# Fitting a minibinder to an EIIA protein

This site asks a binder to do two kinds of chemistry side by side: cover a largely hydrophobic helical surface, and satisfy a neighbouring loop whose exposed backbone is flanked by charged side chains. The target is EIIA 2 of the phosphoenolpyruvate-dependent sugar phosphotransferase system from Leptotrichiaceae, and the binder is a helical miniprotein of 67 residues.

Target sequence: MKNFINENNIILNLETEDKREIINKMTETISEEKLLNKEKFIEDVFKREEMENTVVGFKVAIPHGKSEFINSPQIVFAKLKEEIFWGDPDEKVKYIFLLGVPAASAGEHIKILMNLSKKILDEKFREKLEMTDDKGELLKIITE

Starting binder: LSPKFKRLIKLFRKEAGPLAEEFIDKLMKAKPSEYVALFDELGQKGSTDDAIAFFILMVIGKHLASR

Co-folded model of the target and the binder:
């Protein structure tokens, strides 16, 4: 996970309630060297999200996409200022993990999703996300 | 189990093919301490990426419902 996220990929106190705007702002943290086409990458993420929204519970959503328009794996994290609905009126989210992987590297997609899911299932990990408002510390928590 | 969990099951069945019923059964019988092992087992058996992603959402959703 260390190679897939840095402090520039962490957004704190994000105030929008619009899912597309959130994913757009998170995608803007991805270096232009990695993104072959920003708009088409975002469409691949939404293609997955439209099948069944990626709210997992515990105030977490994991929007993700396999895309030919990203050339290496990327994780982006946003902690919202306020909880919002993520397309399901009964489930609010505050912690968004955007995952993009190259279409040719499907095995990495699975390894990253599995690793992230193990962390989300851990109550201590979730408590650290709530209590921490420093990008450097959040990077350590996400990558440990 | 929520309506979203039932929709995830349908998506998982479509994508996982022969593995689907085995892993649905394992998940429904599993204790929370066993969930990580189920993730690892499904990943090792080589199902499609979409199937594994749906299964991950099912495991977390079941865990939430069982708290």
């Amino acid at each position: 996970m260390k190679n897939f996220i840095n402090e520039n990929n962490i957004i704190l106190n994000l105030e929008t309630e619009d899912k597309r705007e959130i994913i757009n702002k998170m995608t803007e943290t991805i270096s232009e060297e990695k993104l072959l086409n920003k708009e088409k990458f975002i469409e691949d993420v939404f293609k997955r999200e439209e099948m069944e929204n990626t709210v997992v519970g515990f105030k977490v959503a994991i929007p993700h996409g396999k895309s030919e328009f990203i050339n290496s794996p990327q994780i982006v994290f946003a902690k919202l200022k306020e909880e919002i609905f993520w397309g399901d009126p009964d489930e609010k989210v505050k912690y968004i993990f955007l995952l993009g992987v190259p279409a040719a590297s499907a095995g990495e997609h699975i390894k990253i999703l599995m690793n992230l899911s193990k962390k989300i299932l851990d109550e201590k990990f979730r408590e650290k996300l709530e209590m921490t408002d420093d990008k450097g510390e959040l990077l350590k928590i996400i990558t440990e | 189990l929520s309506p979203k969990f039932k929709r995830l099951i349908k998506l998982f069945r479509k994508e996982a093919g022969p593995l689907a019923e085995e892993f649905i059964d394992k998940l429904m019988k599993a204790k929370p301490s066993e969930y990580v092992a189920l993730f690892d087992e499904l990943g090792q058996k080589g199902s499609t990426d979409d199937a594994i992603a749906f299964f991950i959402l099912m495991v977390i959703g079941k865990h939430l419902a069982s708290r």

All structures and outcomes here come from computed predictions, not from measurement.

In the starting model, binder helix 4 runs across both parts of the site. Helix 3 lies against target S117, K118 and L121, while helix 1 meets the loop around target E52. Each trial modifies the best design so far, called the reference, and is compared with it. Replacements always refer to the binder.

## 1. L57W

Introducing L57W leaves predicted affinity essentially unchanged. Leucine rests on target V56 and I62. Tryptophan keeps these contacts, reaches target T54, H64 and L113, and hydrogen-bonds to the backbone of T54 and V55, while binder K4 stops packing against target N53. There is apparently room for a large ring, but the added contacts bring no net gain, and the starting design remains the reference.

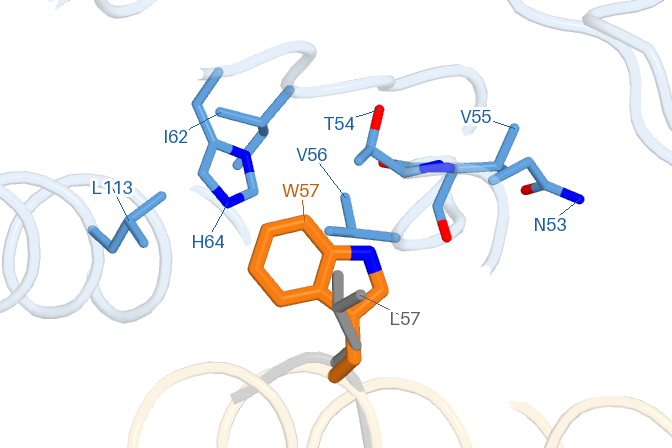
L57W, with the old side chain in gray, the new one in orange and target residues, including T54, V55, V56 and I62, in blue. The close-ups each come from a single predicted structure, whose polar contacts are dashed; the text goes by what most predictions agree on, which may be fewer bonds.

## 2. D49P and I52F

D49P with I52F gives a far better predicted binder. Proline retains the aspartate's contacts with target A106 and I110 and adds H109. Phenylalanine extends from target I110 to L113 and M114, while binder I56 trades target M114 for S117.

Removing a charge from this nonpolar patch and covering it with a ring could both help, and proline is often comfortable at the start of a helix. The credit cannot be divided between the replacements, and both enter the reference.

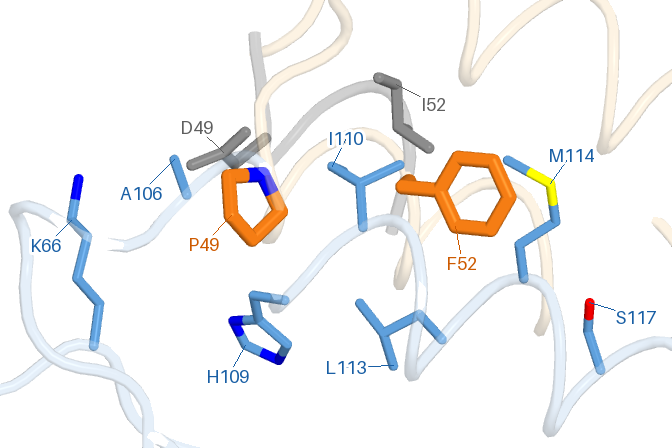
D49P and I52F beside target A106, H109, I110, L113 and M114.

## 3. T48M and I56Y

For the T48M and I56Y variant, modelled binding strength shrinks sharply. Binder residue 48 only grazes the target in either form. Binder I56 sits on target L113 and S117, whereas tyrosine lies against M114, S117, K118 and L121. The binder shifts, and its V36, F39 and P49 each lose packing. The ring may be too large for the isoleucine's seat, though it is not tested alone.

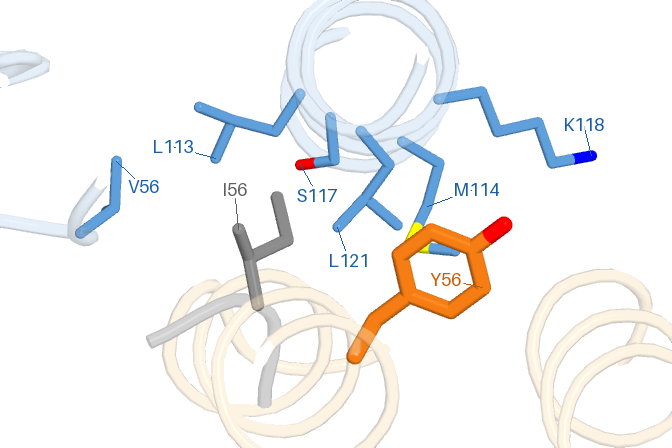
I56Y among target L113, M114, S117, K118 and L121.

## 4. L64D

When you put L64D into the binder, predicted affinity rises substantially. Aspartate preserves the leucine's packing on target G57 and F58 and adds a hydrogen bond to the F58 backbone. A carboxylate is a good partner for an exposed backbone amide, which plausibly explains the gain. The salt bridges of helix 1 also rearrange: binder K4 moves from target D88 to E91, and binder R7 picks up D88. L64D is carried forward.

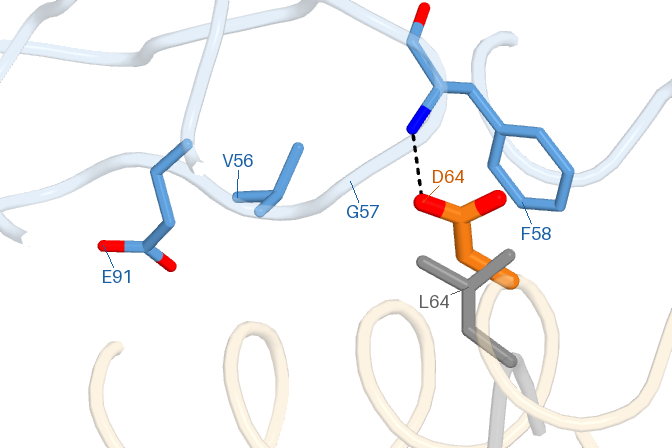
L64D with target V56, G57, F58 and E91.

## 5. I60W

Introducing I60W greatly decreases predicted affinity. Isoleucine bridges the two parts of the site, touching V56 and F58 in the target loop and S117, I120 and L121 in the target helix. Tryptophan loses S117, binder Y35 leaves target L121, and helix 1 gives up contacts with target D88 and E91. The bulky indole probably keeps the surrounding interface from closing properly.

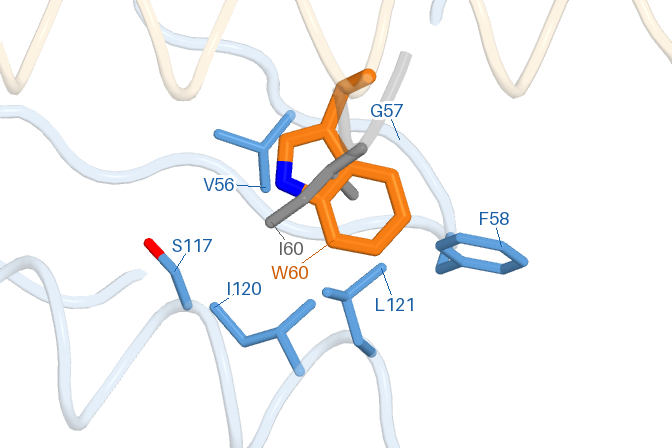
I60W among target V56, F58, S117, I120 and L121.

## 6. K4N and R7K

K4N with R7K makes a far worse binder in the prediction. In the reference, binder K4 hydrogen-bonds to target N53 and V55 and pairs with E91, while binder R7 forms salt bridges with target E52 and D88. The variant cannot be placed reliably on the target, so its contacts are unknown. Losing one positive charge and shortening both side chains would be expected to suit this acidic patch poorly.

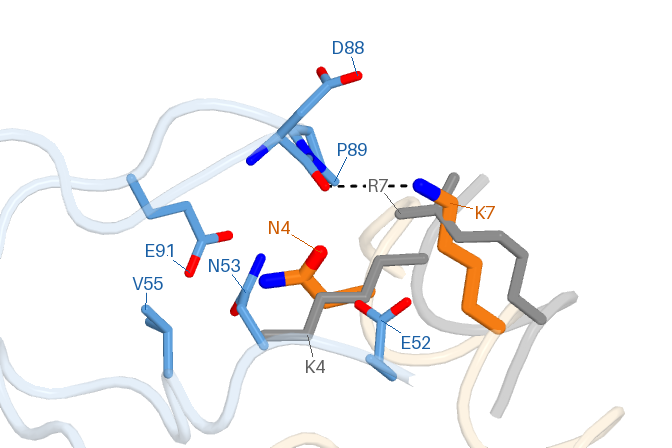
K4N and R7K with target E52, N53, V55, D88 and E91.

## 7. D40N, L57R and I60Y

For the D40N, L57R and I60Y variant, computed binding strength drops steeply. Asparagine reduces the salt bridge with target K118 to a hydrogen bond. Arginine engages target E52 and the backbone of N53 and V55, but binder K4 loses contacts with those same residues, which suggests competition. Tyrosine keeps the isoleucine's partners and bonds to the backbone of target S117, although its bulk may be a burden, as tryptophan's seems to be.

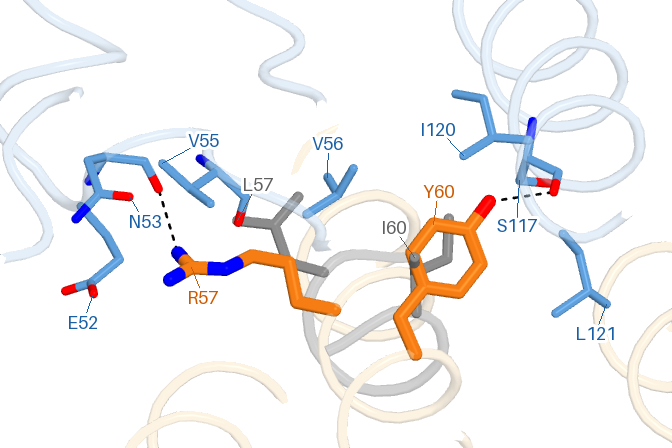
I60Y and L57R with target E52, N53, V55, S117 and L121.

## 8. H63V

When you put in H63V, predicted affinity falls. Both side chains touch target F58 and L121, but binder Y35 loses its contact with L121. The contacts explain little here; perhaps the smaller valine fills this corner less completely.

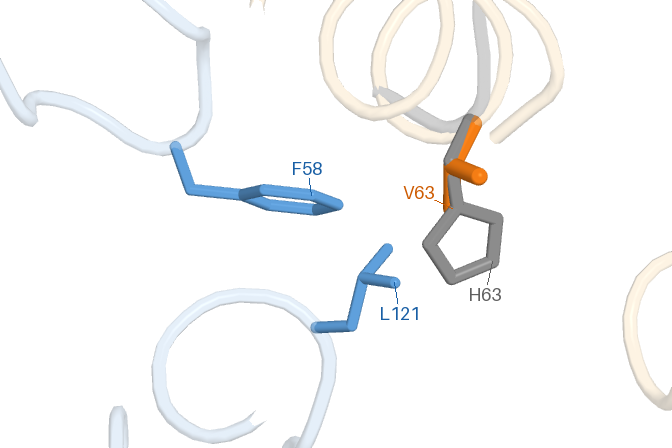
H63V beside target F58 and L121.

## 9. F54I

Introducing F54I strongly decreases modelled affinity. Phenylalanine lies against target R48 and M51, while isoleucine only brushes R48. Losing the methionine contact may matter in this reference. So may shape, since isoleucine branches close to the backbone and has few ways to arrange itself in a helix.

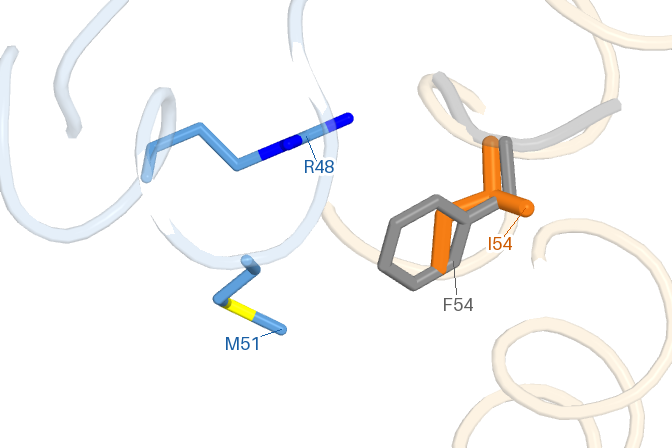
F54I beside target R48 and M51.

## 10. D50P, I56V and I60L

D50P, I56V and I60L together yield a far worse predicted binder. Proline gives up the salt bridge to target K66, valine meets target V56 instead of L113 and S117, and leucine retains only a glancing contact with V56. The whole binder moves. Two of these replacements look conservative, but in combination with the proline they appear to unseat helix 4.

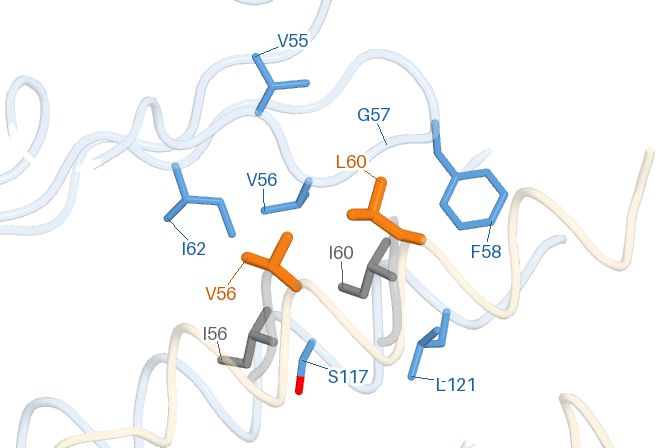
I60L and I56V with target V56, F58, S117 and L121.

## 11. D40Y

For the D40Y variant, predicted binding strength persists. Tyrosine exchanges the salt bridge with target K118 for a hydrogen bond and packing against that lysine and target M114. The two arrangements seem roughly equivalent, and the reference keeps its aspartate.

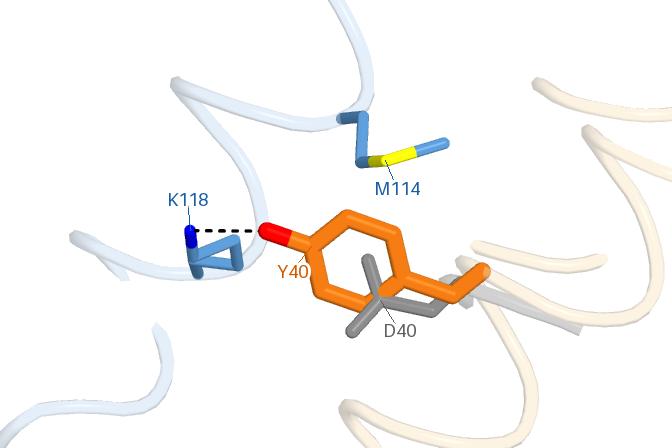
D40Y beside target M114 and K118.

## 12. F54M and I60F

When you put in F54M and I60F, computed affinity falls a long way. Both new side chains keep their predecessors' partners, but elsewhere the contacts lost with I60W disappear again, and binder D64 comes close to the like charge of target E91. The repeated pattern points toward the ring at binder position 60, without clearing the methionine.

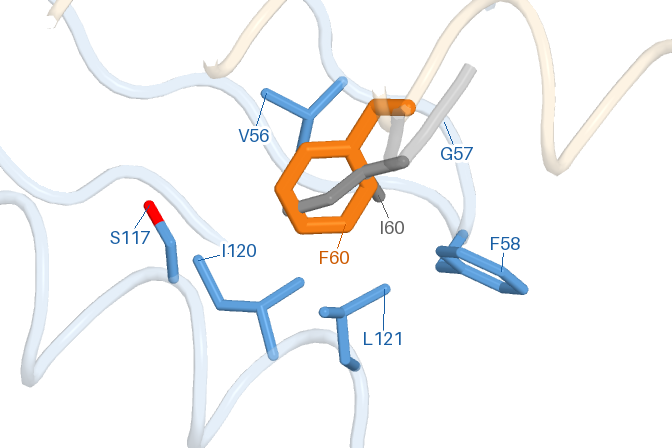
I60F among target V56, F58, S117, I120 and L121.

## 13. D40P, D50N and L57Y

Introducing D40P, D50N and L57Y severely decreases predicted affinity, and no dependable model of the complex emerges. The replacements remove the charges that pair with target K118 and K66 and put a ring where leucine meets target T54, V56 and I62. Proline within binder helix 3 is a reasonable suspect, but there are no contacts to check this against.

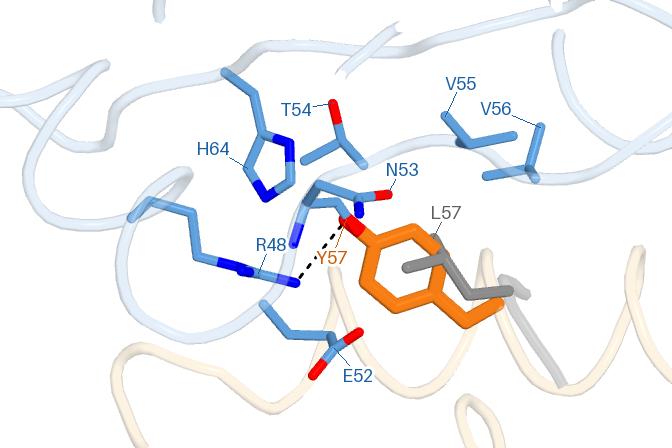
L57Y with target R48, T54, V55, V56 and H64.

## 14. F39L, F52V and D64E

F39L, F52V and D64E bring no appreciable change in predicted binding. Binder residue 39 moves from target S117 and L121 to M114, while binder V59 takes up L121. Valine at 52 holds target I110 and M114 but loses L113, and glutamate preserves the hydrogen bond to the target F58 backbone. Each replacement may be neutral, or their effects may cancel. The reference stays as it is.

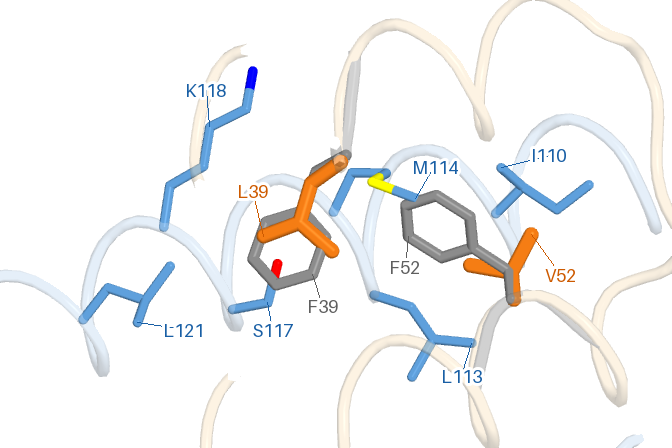
F52V and F39L with target I110, L113, M114, S117 and L121.

## 15. G61A

For the G61A variant, modelled binding strength shrinks drastically. Glycine lets the binder's backbone hydrogen-bond directly to the backbone of target V56. Alanine scarcely contacts that residue, and the salt bridge from binder D50 to target K66 also breaks. The chains seem to approach too closely here to admit even a methyl group.

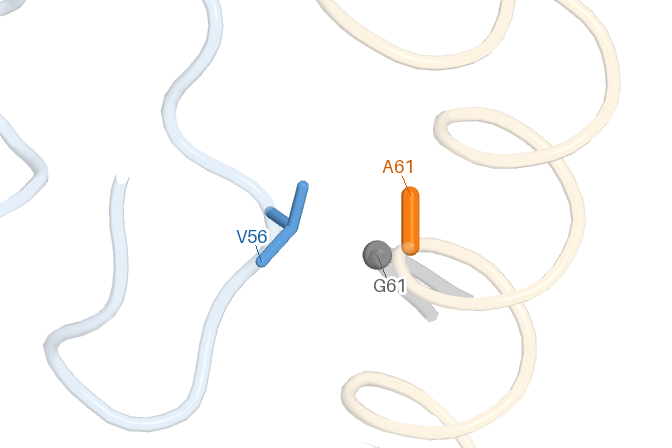
G61A beside target V56.

## 16. F39L, G43V and L57Q

When you put in F39L, G43V and L57Q, predicted affinity rises. Leucine at 39 again moves to target M114, with binder V59 covering target L121. Valine rests on target I110, which glycine hardly reaches. Glutamine keeps the packing on target T54 and V56, gives up I62, and hydrogen-bonds to R48 and the backbone of N53 and V55.

A neutral amide can both donate and accept hydrogen bonds, which may suit this polar recess, though its effect is not isolated. The gain comes despite loss of the salt bridge between binder D40 and target K118, and all three replacements join the reference.

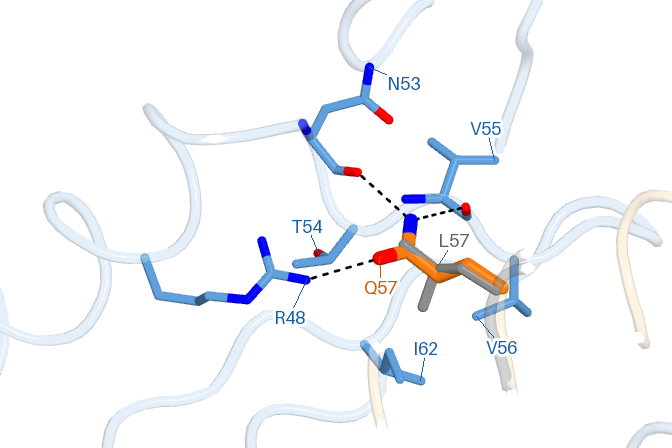
L57Q with target R48, N53, T54, V55 and V56.

## 17. D40E, V43L and P49V

Introducing D40E, V43L and P49V leaves computed affinity about where it is. Glutamate makes fuller contact with target M114, leucine stays on I110, and valine covers A106, H109 and I110 as proline does. Binder D50 switches from target K66 to R48. This edge seems to accept several nonpolar shapes, and the reference is unchanged.

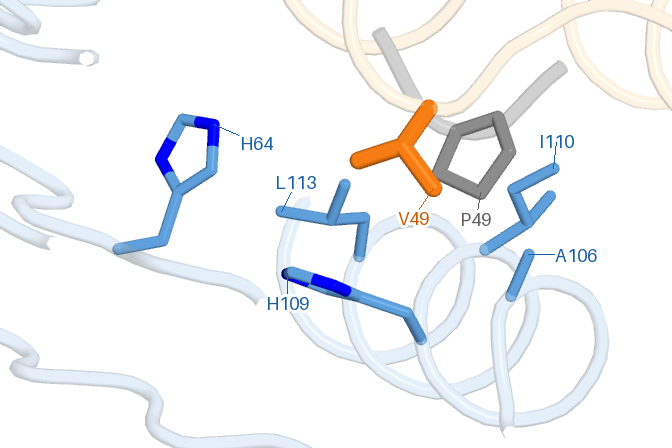
P49V beside target A106, H109 and I110.

## 18. F54L, D64E and R67Q

F54L, D64E and R67Q produce no real change in predicted binding and are not kept. Glutamate and glutamine preserve the contacts with target F58, while leucine only skims target R48. Isoleucine does the same in trial 9 at great cost, so R48 packing alone cannot explain that result. Leucine may suit the helix better, or there may be less to lose now that binder F54 no longer rests on target M51.

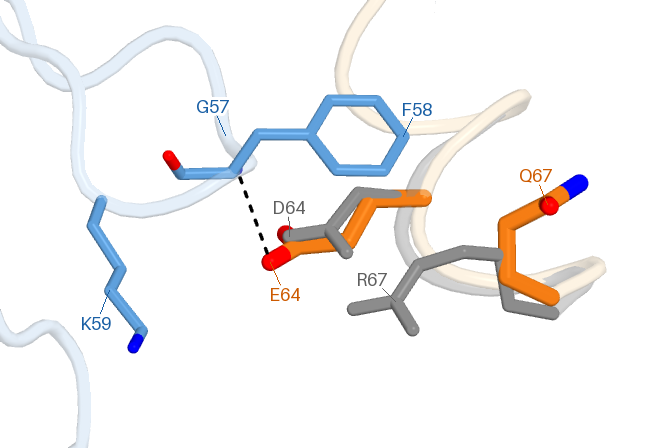
D64E and R67Q with target G57, F58 and K59.

## 19. T48D and R67Q

For the T48D and R67Q variant, expected binding strength holds steady. Binder residue 48 remains at the fringe of target I110, and glutamine lies on target F58 as arginine does. Charge seems to matter little at these peripheral positions, and the reference stands.

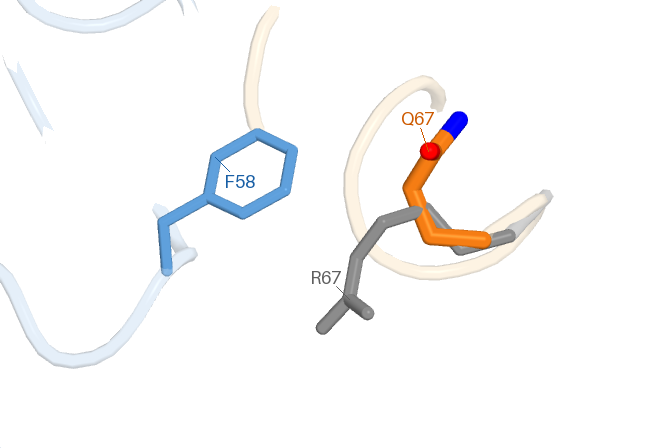
R67Q beside target F58.

## What this target wants from a binder

The best design is that of trial 16, carrying F39L, G43V, D49P, I52F, L57Q and L64D. It is predicted to bind far better than the start, with a confidently modelled interface.

Final binder: LSPKFKRLIKLFRKEAGPLAEEFIDKLMKAKPSEYVALLDELVQKGSTPDAFAFFIQMVIGKHDASR

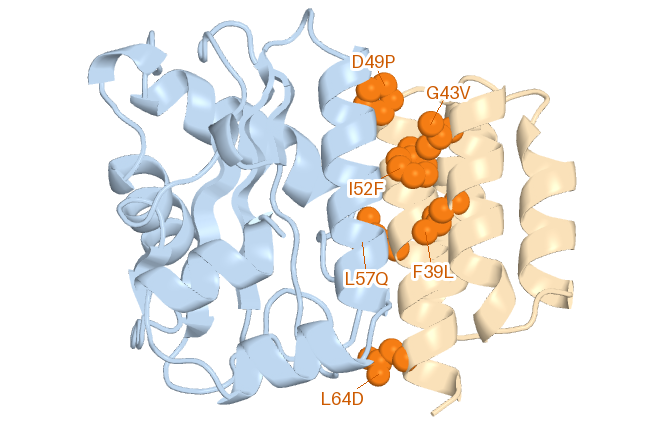
The final complex, with the target in pale blue, the binder in pale orange and the side chains that differ from the start as orange spheres.

The predictions favor a closely fitted centre on binder helix 4: isoleucines at 56 and 60 against the target helix, and glycine at 61 for the backbone bond to target V56. Around it they favor nonpolar side chains at binder positions 39, 43, 49 and 52, covering the patch around target I110 and M114, with some freedom of shape. Histidine is preferred to valine at binder position 63, and phenylalanine to isoleucine at 54, where leucine appears acceptable in the final setting.

Along the target loop, the models favor polar partners for exposed backbone: a carboxylate at binder position 64 and probably glutamine at 57. Binder K4 and R7 complement target E52, D88 and E91, and binder D50 pairs with target K66 or R48. Binder positions 40, 48 and 67 look more permissive.

The clearest things to avoid are added bulk at binder positions 60 and 61. On the less direct evidence of combined replacements, the predictions also disfavor a ring at 56, a proline within helix 3, and trimming the basic pair on helix 1.